# Side-chain preferences of a nanobody against ribosomal protein bL21

The target is bL21, a protein of the large ribosomal subunit, from Acidobacteriota. Its sequence, which may cover only one domain, is: MTDYAIVQHGGKQYRVSPGDELNVERTERDLKAGDPLTFDHVMLISQGDDLRVGMPVVEGALVKTQVVNAHRGEKIIVFKKKRRKGYKRTQGHRQDYYRVRVESIEA

The ranked series of variants begins from this nanobody: EVQLVESGGGLVQPGGSLTLSCAASGFSISNAVLAWYRQAPGKKRELVAGIHISLKTKYADSVKGRFTISRDNAKNSVYLQMNSLRAEDTAVYYCAAFDLSGPPNPVSLYWGQGTLVTVSS

Computed backbone of the complex, before any changes:
Amino acid sequence: MTDYAIVQHGGKQYRVSPGDELNVERTERDLKAGDPLTFDHVMLISQGDDLRVGMPVVEGALVKTQVVNAHRGEKIIVFKKKRRKGYKRTQGHRQDYYRVRVESIEA
Amino acid sequence: EVQLVESGGGLVQPGGSLTLSCAASGFSISNAVLAWYRQAPGKKRELVAGIHISLKTKYADSVKGRFTISRDNAKNSVYLQMNSLRAEDTAVYYCAAFDLSGPPNPVSLYWGQGTLVTVSS
């Protein structure tokens, strides 16, 4: 049985386990690779035989991560549909997030 | 469109019993952690009971020994048996689901609209 937690961060919920990498919304300013990022709104923890469900959060629980990089988001190219053969229009659209590696679930 | 619909609330005397039901539609509870929360007037919503996919359970200290959570995956429903009710159990009771099916992130969290339980003489 794999240990995991469900955390709330930036209005979304994430299932995380130690060793996972995931992208999370940027709610913190100016974090860099190597910086810690801690999730302190832990809604649920499953560890071994233990199940802890929050009220709405599990008191005293944290999920510690380390920032892997600070993604500025990739450009998303939006193509016009088939009205004009060969037509392209390039639009830049960025979504800011941090790539984090989950280090531990501290309960 | 996902729905959780609670039922079974009502007025009951202290010492009485009620069974709450929560019927899910639009998703299968088979891969969900299910919970009952309650909110009394002027108070924050609190956990009452939770039940894992593995059938592990968790209860608030205030309801241990009196309340029992259960799930019926075939009927896509979760239940709360409430016995030995006290005035302090008066609240709106909410069903919640942490849906762990599909991609692991973001997790889908669903709430019901609530059912009122009043424990009064």
């Amino acid at each position: 049985m794999t240990d995991y937690a469900i955390v709330q961060h930036g209005g979304k919920q994430y299932r995380v386990s130690p060793g996972d990498e995931l992208n999370v919304e940027r709610t913190e300013r100016d974090l860099k690779a190597g910086d810690p990022l801690t999730f302190d709104h832990v809604m649920l923890i499953s560890q071994g035989d233990d199940l802890r469900v929050g009220m709405p959060v599990v008191e005293g629980a944290l999920v510690k991560t380390q920032v892997v990089n600070a993604h500025r988001g990739e450009k998303i190219i939006v193509f016009k549909k088939k009205r004009r053969k060969g037509y392209k229009r390039t639009q830049g659209h960025r979504q800011d997030y941090y790539r984090v590696r989950v280090e531990s679930i501290e309960a | 469109e996902v729905q959780l619909v609670e039922s079974g609330g009502g007025l009951v005397q202290p010492g009485g019993s009620l069974t709450l039901s929560c019927a899910a539609s639009g998703f299968s509870i088979s891969n969900a952690v299910l919970a009952w929360y309650r909110q009394a007037p002027g108070k924050k919503r609190e956990l009452v009971a939770g039940i894992h996919i593995s059938l592990k359970t968790k209860y608030a200290d205030s309801v241990k020994g009196r309340f029992t959570i259960s799930r019926d995956n075939a009927k896509n429903s979760v239940y709360l048996q409430m016995n030995s009710l006290r005035a302090e159990d008066t609240a709106v009771y909410y069903c919640a689901a942490f849906d762990l099916s599909g991609p692991p992130n973001p997790v889908s969290l669903y709430w019901g609209q609530g059912t009122l339980v009043t424990v009064s003489s």

The site consists mostly of strands, which carry target Tyr4, Ile6, Lys12 to Arg15, Leu22, Met43, Leu44 and Asp50 to Val53, together with adjoining loops. All structures here are computational predictions, and each outcome is calculated from the modelled interface rather than measured.

Each mutant is compared with the parent, the best design so far. Substituted residues belong to the binder, and the partners they touch belong to the target. Numbering is sequential along each chain and follows no antibody scheme.

## The hydrophobic patch and its margins

The first mutant combines Val33Ser in CDR1 with Phe98Val in CDR3. In the parent, Val33 rests on target Leu44, while Phe98 covers Ile6, Met43 and Leu44. The mutant comes out behind in the prediction, with no reliable placement on the target. Both substitutions remove nonpolar surface from one patch, a plausible cause, although their shares cannot be separated.

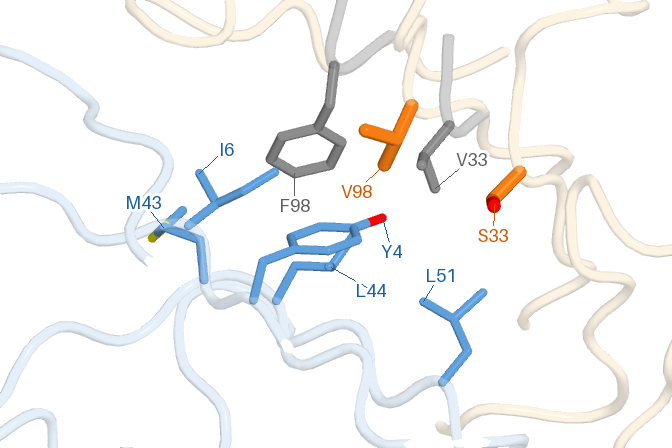
Phe98Val and Val33Ser near target Ile6, Met43 and Leu44, with old side chains gray, new ones orange and target residues blue. The close-ups each come from a single predicted structure, whose polar contacts are dashed; a bond that most other predictions lack is treated as absent in the text.

Ile51Trp and Leu109Tyr enlarge two binder residues: Ile51 grazes target Leu51, and Leu109 lies against Met43. The prediction is essentially unchanged. Both aromatics keep those contacts without adding any, and binder Leu100 leaves target Tyr4, so the extra bulk appears to go unused.

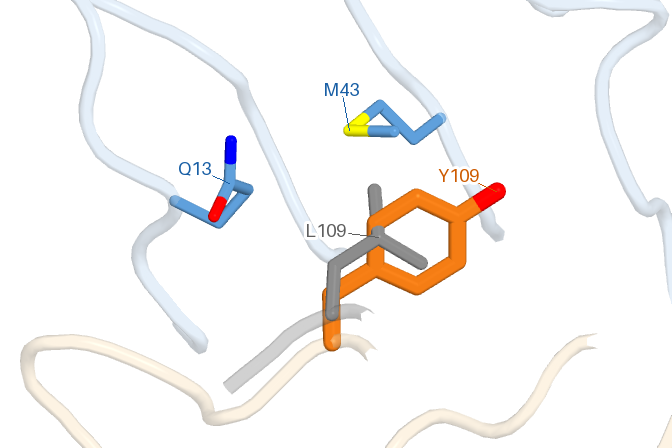
Leu109Tyr beside target Gln13 and Met43.

Ile51Tyr alone alters the same marginal contact with target Leu51. By the model, this mutant is about as likely to bind as the parent. The tyrosine finds no stable partner. Binder Lys56 and Lys58 gain salt bridges to target Asp49 and Asp50 respectively, while Leu100 again loses Tyr4, changes that may offset one another.

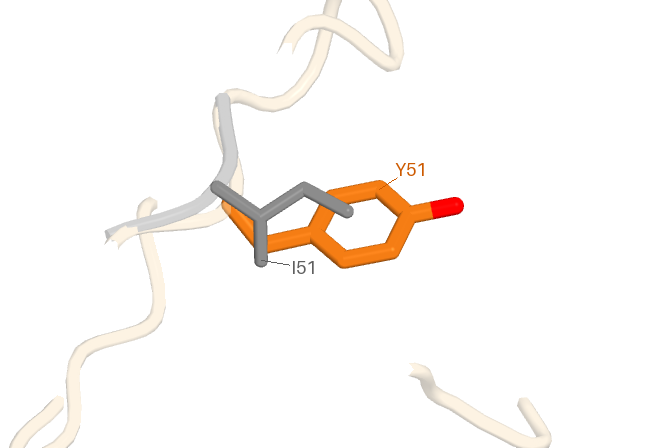
Ile51Tyr, with no target residue near enough to be drawn.

Leu109Val shortens the side chain that meets target Met43, and the mutant comes out level. Valine contacts Gln13 instead. Elsewhere, binder Tyr37 reaches Met55, Phe98 reaches Val53, and Lys58 forms a salt bridge with Asp50. Position 109 seems tolerant, and the starting design remains the parent.

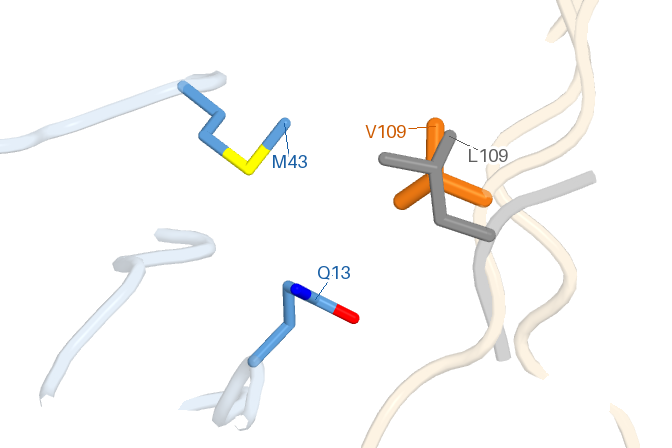
Leu109Val with target Gln13 and Met43.

## CDR3 along the target strand

Val33Tyr, at the contact with target Leu44, is paired with Asn105Leu, where the asparagine lies against Tyr14 and hydrogen-bonds to the Arg15 backbone. The model rates this mutant less likely to bind and cannot settle on an arrangement for the complex. Crowding by the tyrosine is one possible cause, but neither substitution is tested alone.

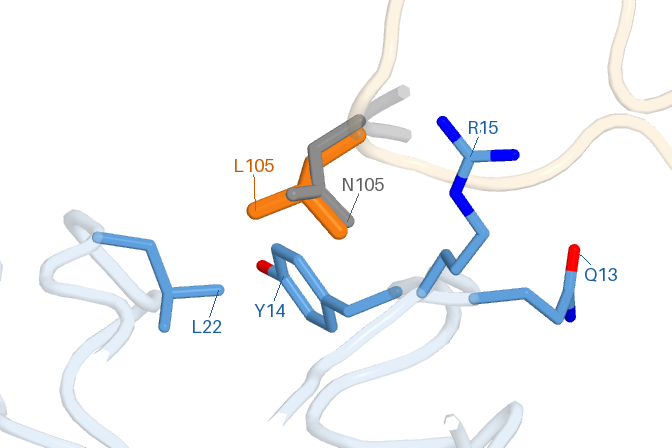
Asn105Leu, laid onto the parent's pose, near target Tyr14, Arg15 and Leu22.

Asn105Val by itself replaces that partner of target Tyr14 and Arg15. The prediction hardly moves, and the parent stays. Valine keeps the Tyr14 contact but loses the hydrogen bond, perhaps compensated by a new one from the binder's Leu100 backbone to Arg15. Binder Leu109 also parts from Met43.

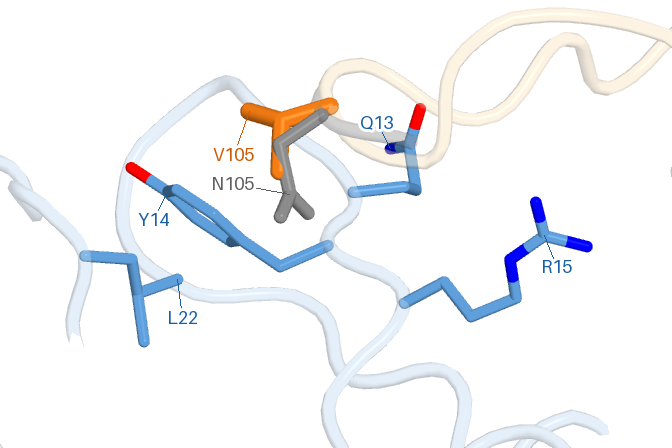
Asn105Val beside target Tyr14 and Arg15.

## The CDR2 and CDR3 flanks

Lys58Asp reverses the charge of a CDR2 residue that only brushes target Leu51. This mutant comes out ahead in the prediction and becomes the parent. Aspartate sits against Leu51 and Arg52 and hydrogen-bonds to the Val53 backbone. Binder Lys56 gains contact with Asp50, including a hydrogen bond to its backbone, while Leu109 loses Met43. A short hydrogen-bond acceptor probably suits this strand, beside a positive arginine, better than lysine does.

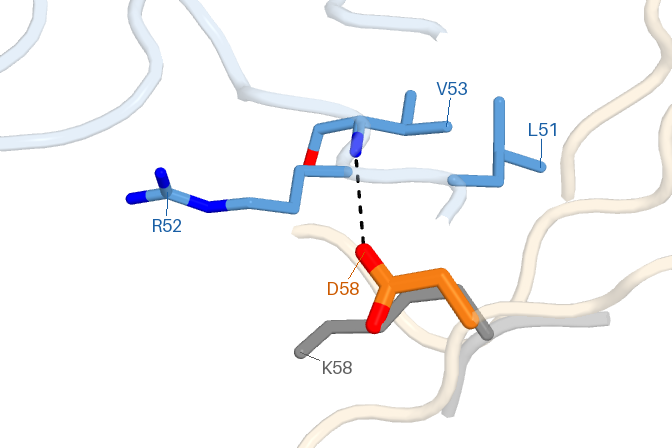
Lys58Asp with target Leu51, Arg52 and Val53.

Asp58Lys restores the lysine beside target Leu51 to Val53, together with Val107Ile. Val107 touches Ile6, Gln13, Tyr14 and Arg15, and pairs backbone to backbone with Gln13. The mutant falls behind in the prediction. Lysine again scarcely meets Leu51, and isoleucine loses Tyr14 and Arg15, although binder Asn105 gains Leu22. Either set of losses could be responsible.

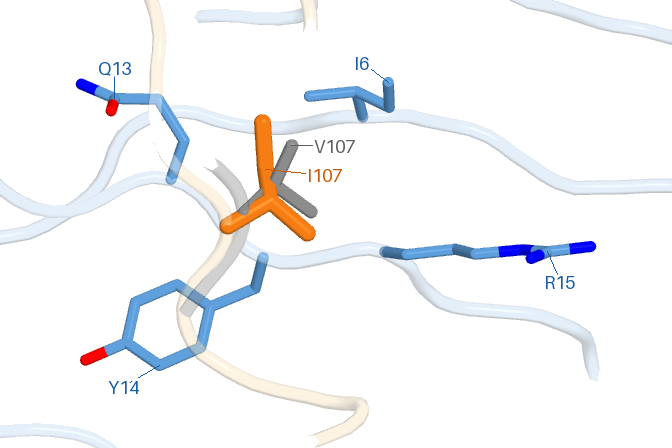
Val107Ile among target Ile6, Gln13, Tyr14 and Arg15.

Asp58Trp puts a large aromatic in place of the aspartate bonded to the target's Val53 backbone. Binding becomes far less likely, by the model, and no dependable complex emerges. Tryptophan cannot accept that hydrogen bond and may be too bulky for the space.

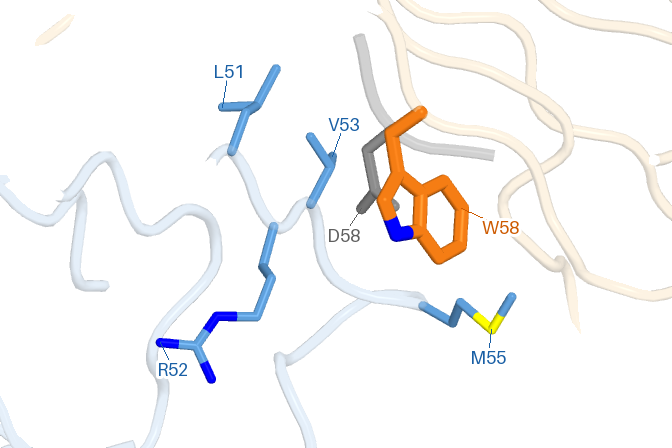
Asp58Trp near target Leu51, Arg52, Val53 and Met55.

Ala35Phe changes a residue in faint contact with target Val53, while Asn105Tyr changes the partner of Tyr14 and Arg15. The pair ties with the parent in the prediction. Phenylalanine now rests on Val53, and tyrosine spans Tyr14 and Leu22 without the asparagine's hydrogen bond. The binder's Leu100 backbone bonds to Arg15, but Val107 loses Ile6, so gains and losses may cancel.

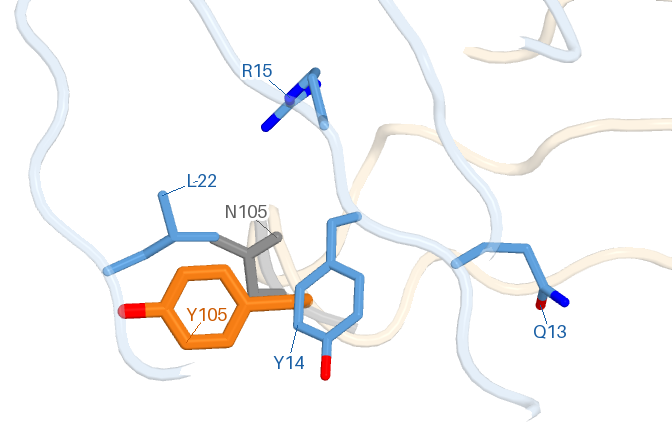
Asn105Tyr with target Tyr14, Arg15 and Leu22.

His52Asp and Leu100Phe both concern target Tyr4: His52 hydrogen-bonds to it while touching Leu51, and Leu100 leans on it. There is no clear predicted difference. Aspartate retains only Leu51, whereas phenylalanine spreads over Tyr4, Ile6 and Arg15. Binder Lys56 loses Leu51 and its bond to Asp50, and Val107 loses Ile6. The broader aromatic contact may make up for these losses.

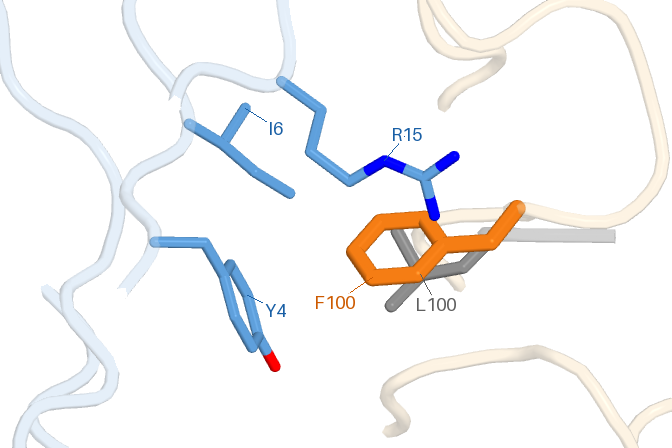
Leu100Phe with target Tyr4, Ile6 and Arg15.

Asn105Val returns at the contact with target Tyr14 and Arg15, now with Pro106Asn, whose proline skims Lys12 and Gln13. The model finds this mutant more likely to bind, and both substitutions pass into the parent. Valine keeps only Tyr14 and Asn106 remains peripheral, so the contacts do not explain the gain. Asn105Val was neutral in an earlier parent, which hints at a role for position 106 or for the combination.

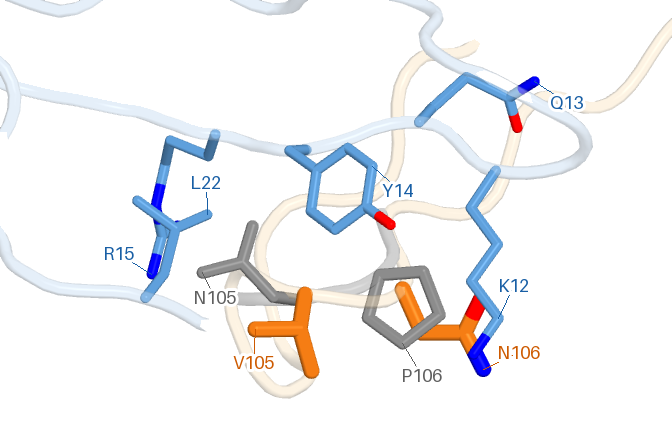
Asn105Val and Pro106Asn along target Lys12 to Arg15.

His52Leu exchanges the histidine that bonds to target Tyr4 and touches Leu51 for an aliphatic residue. It comes out far behind in the prediction, with no convincing pose. The missing hydrogen bond may matter, yet the mutant containing His52Asp lost it without penalty. Polarity at this position, or compensation by Leu100Phe in that mutant, could account for the difference.

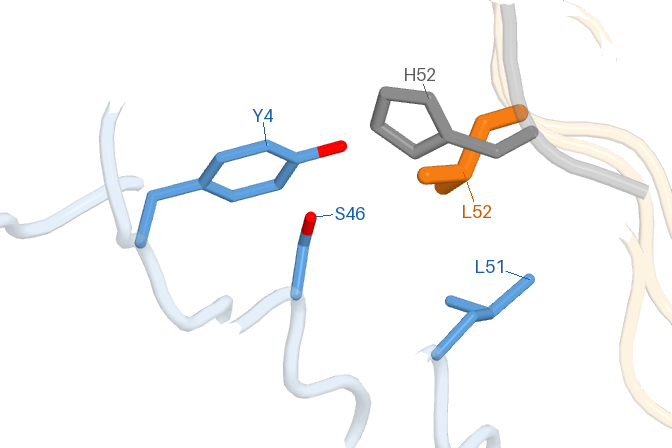
His52Leu near target Tyr4, Ser46 and Leu51.

Asp58Lys, at the contact with target Leu51 to Val53, is next combined with Val105Ser, at the contact with Tyr14. The mutant draws level in the prediction and is not retained. Lysine touches only Leu51, while Ser105 keeps Tyr14 and bonds through its backbone to Lys12. Binder Tyr37 gains Met55 and Leu100 gains Ile6, although Val33 loses Leu51. The cost of removing Asp58 apparently depends on the surrounding sequence.

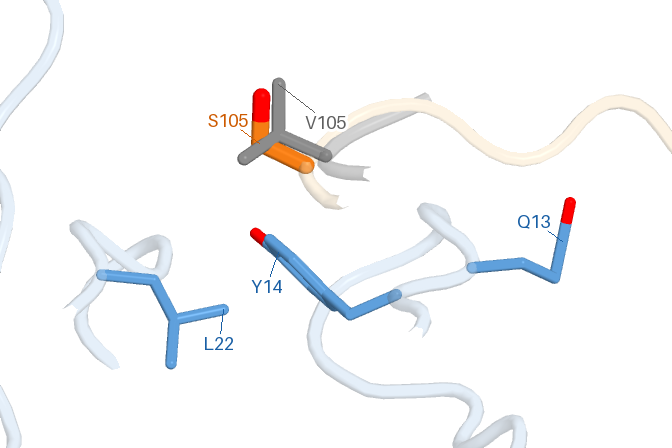
Val105Ser beside target Gln13, Tyr14 and Leu22.

Val33Trp is joined with His52Leu. In this parent, Val33 contacts target Leu44 and Leu51, and His52 engages Tyr4 and Leu51. By the model, the mutant is far less likely to bind, and its position on the target is uncertain. His52Leu alone produces a similarly large drop, so the effect of the tryptophan cannot be judged.

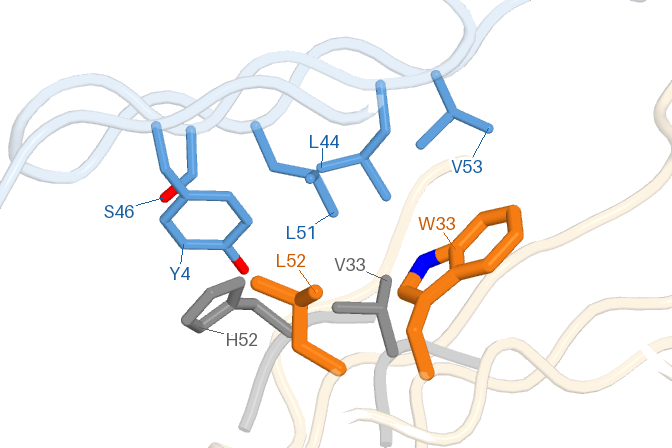
Val33Trp and His52Leu near target Tyr4, Leu44 and Leu51.

## The CDR3 loop and its base

Pro104Gly and Asn106Leu flank binder Val105. Pro104 lies against target Arg15 and shares a backbone hydrogen bond with it, while Asn106 hardly reaches Lys12 and Gln13. The prediction places this mutant ahead, making it the parent. Glycine largely releases Arg15, but leucine settles against Lys12 and Tyr14. Val105 takes over the backbone bond to Arg15 and trades Tyr14 for Leu22, and binder Tyr37 gains Met55. Glycine's flexibility may let the loop shift as leucine adds nonpolar contact, though neither effect is isolated.

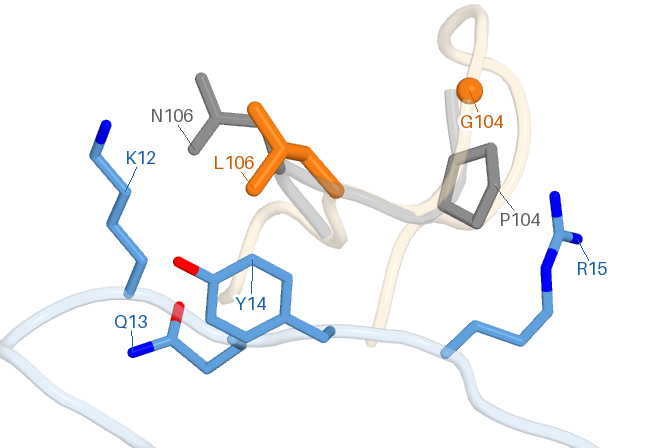
Pro104Gly and Asn106Leu along target Lys12 to Arg15.

Ala32Ser alters a residue with no lasting target contact, and Val105Gly alters the partner of Leu22 and the Arg15 backbone. The modelled outcome is about the same, so the parent stands. Serine also stays unengaged, and glycine loses Leu22 but preserves the backbone bond. The main chain at position 105 seems to matter more than its side chain.

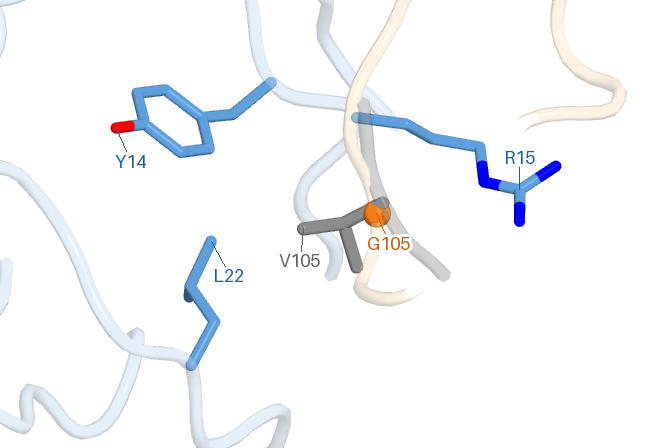
Val105Gly with target Tyr14, Arg15 and Leu22.

Asp58Glu lengthens the acid beside target Leu51, Arg52 and Val53, while Phe98Leu replaces the ring over Ile6, Met43 and Leu44. This mutant lands far behind in the prediction. Glutamate keeps Arg52 and the Val53 bond but loses Leu51, leucine loses Met43, and binder Lys56 separates from Asp50. A disturbed CDR2 fit, thinner coverage of the hydrophobic patch, or both could explain the result.

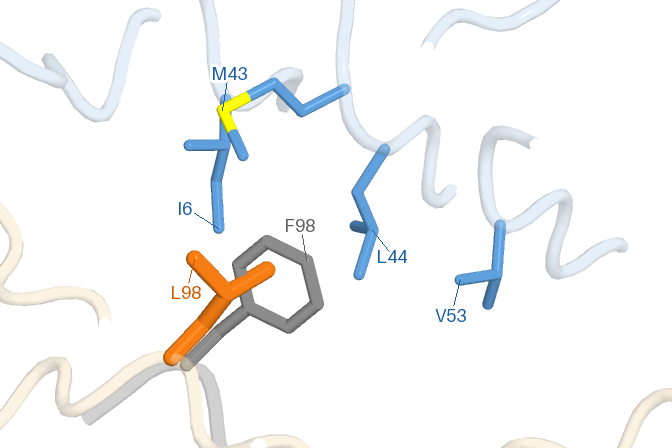
Phe98Leu with target Ile6, Met43 and Leu44.

## The interface as a whole

The best design carries Lys58Asp, Pro104Gly, Asn105Val and Pro106Leu relative to the start, and comes out far ahead of it in the prediction, with a confidently modelled interface. Its sequence is: EVQLVESGGGLVQPGGSLTLSCAASGFSISNAVLAWYRQAPGKKRELVAGIHISLKTDYADSVKGRFTISRDNAKNSVYLQMNSLRAEDTAVYYCAAFDLSGPGVLVSLYWGQGTLVTVSS

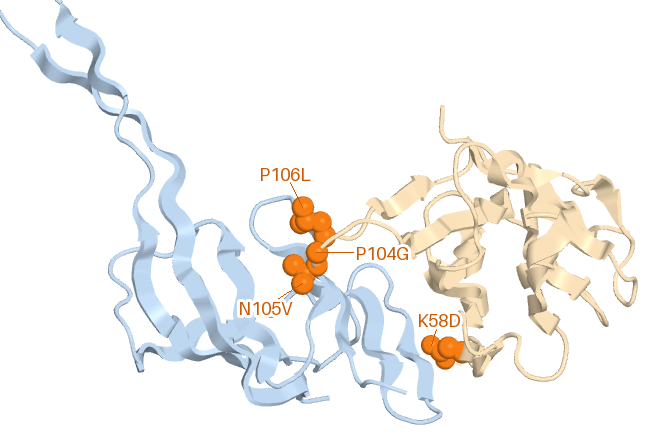
The whole complex, with the target pale blue, the binder pale orange and side chains that differ from the start as orange spheres.

The predictions favor a binder that covers target Ile6, Met43 and Leu44 with nonpolar side chains and hydrogen-bonds to the target backbone on either flank. Binder Phe98 and Val33 supply the cover. Every mutant altering either falls behind, although each also carries a second substitution.

On one flank, the model prefers a short acid at binder position 58, with His52 bonded to target Tyr4, Lys56 to Ser46 and the Gly48 and Asp50 backbones, and framework Tyr37 to the Gly54 backbone. On the other, it favors backbone pairing of binder residues 105 and 107 with target Arg15 and Gln13, a compact valine at 107, and flexible Gly104 combined with nonpolar Leu106.

Binder positions 32, 51, 105 and 109 appear tolerant. The predictions argue most directly against tryptophan at 58 and leucine at 52, and more tentatively against shrinking Phe98 or replacing Val33 with a small polar or large aromatic residue.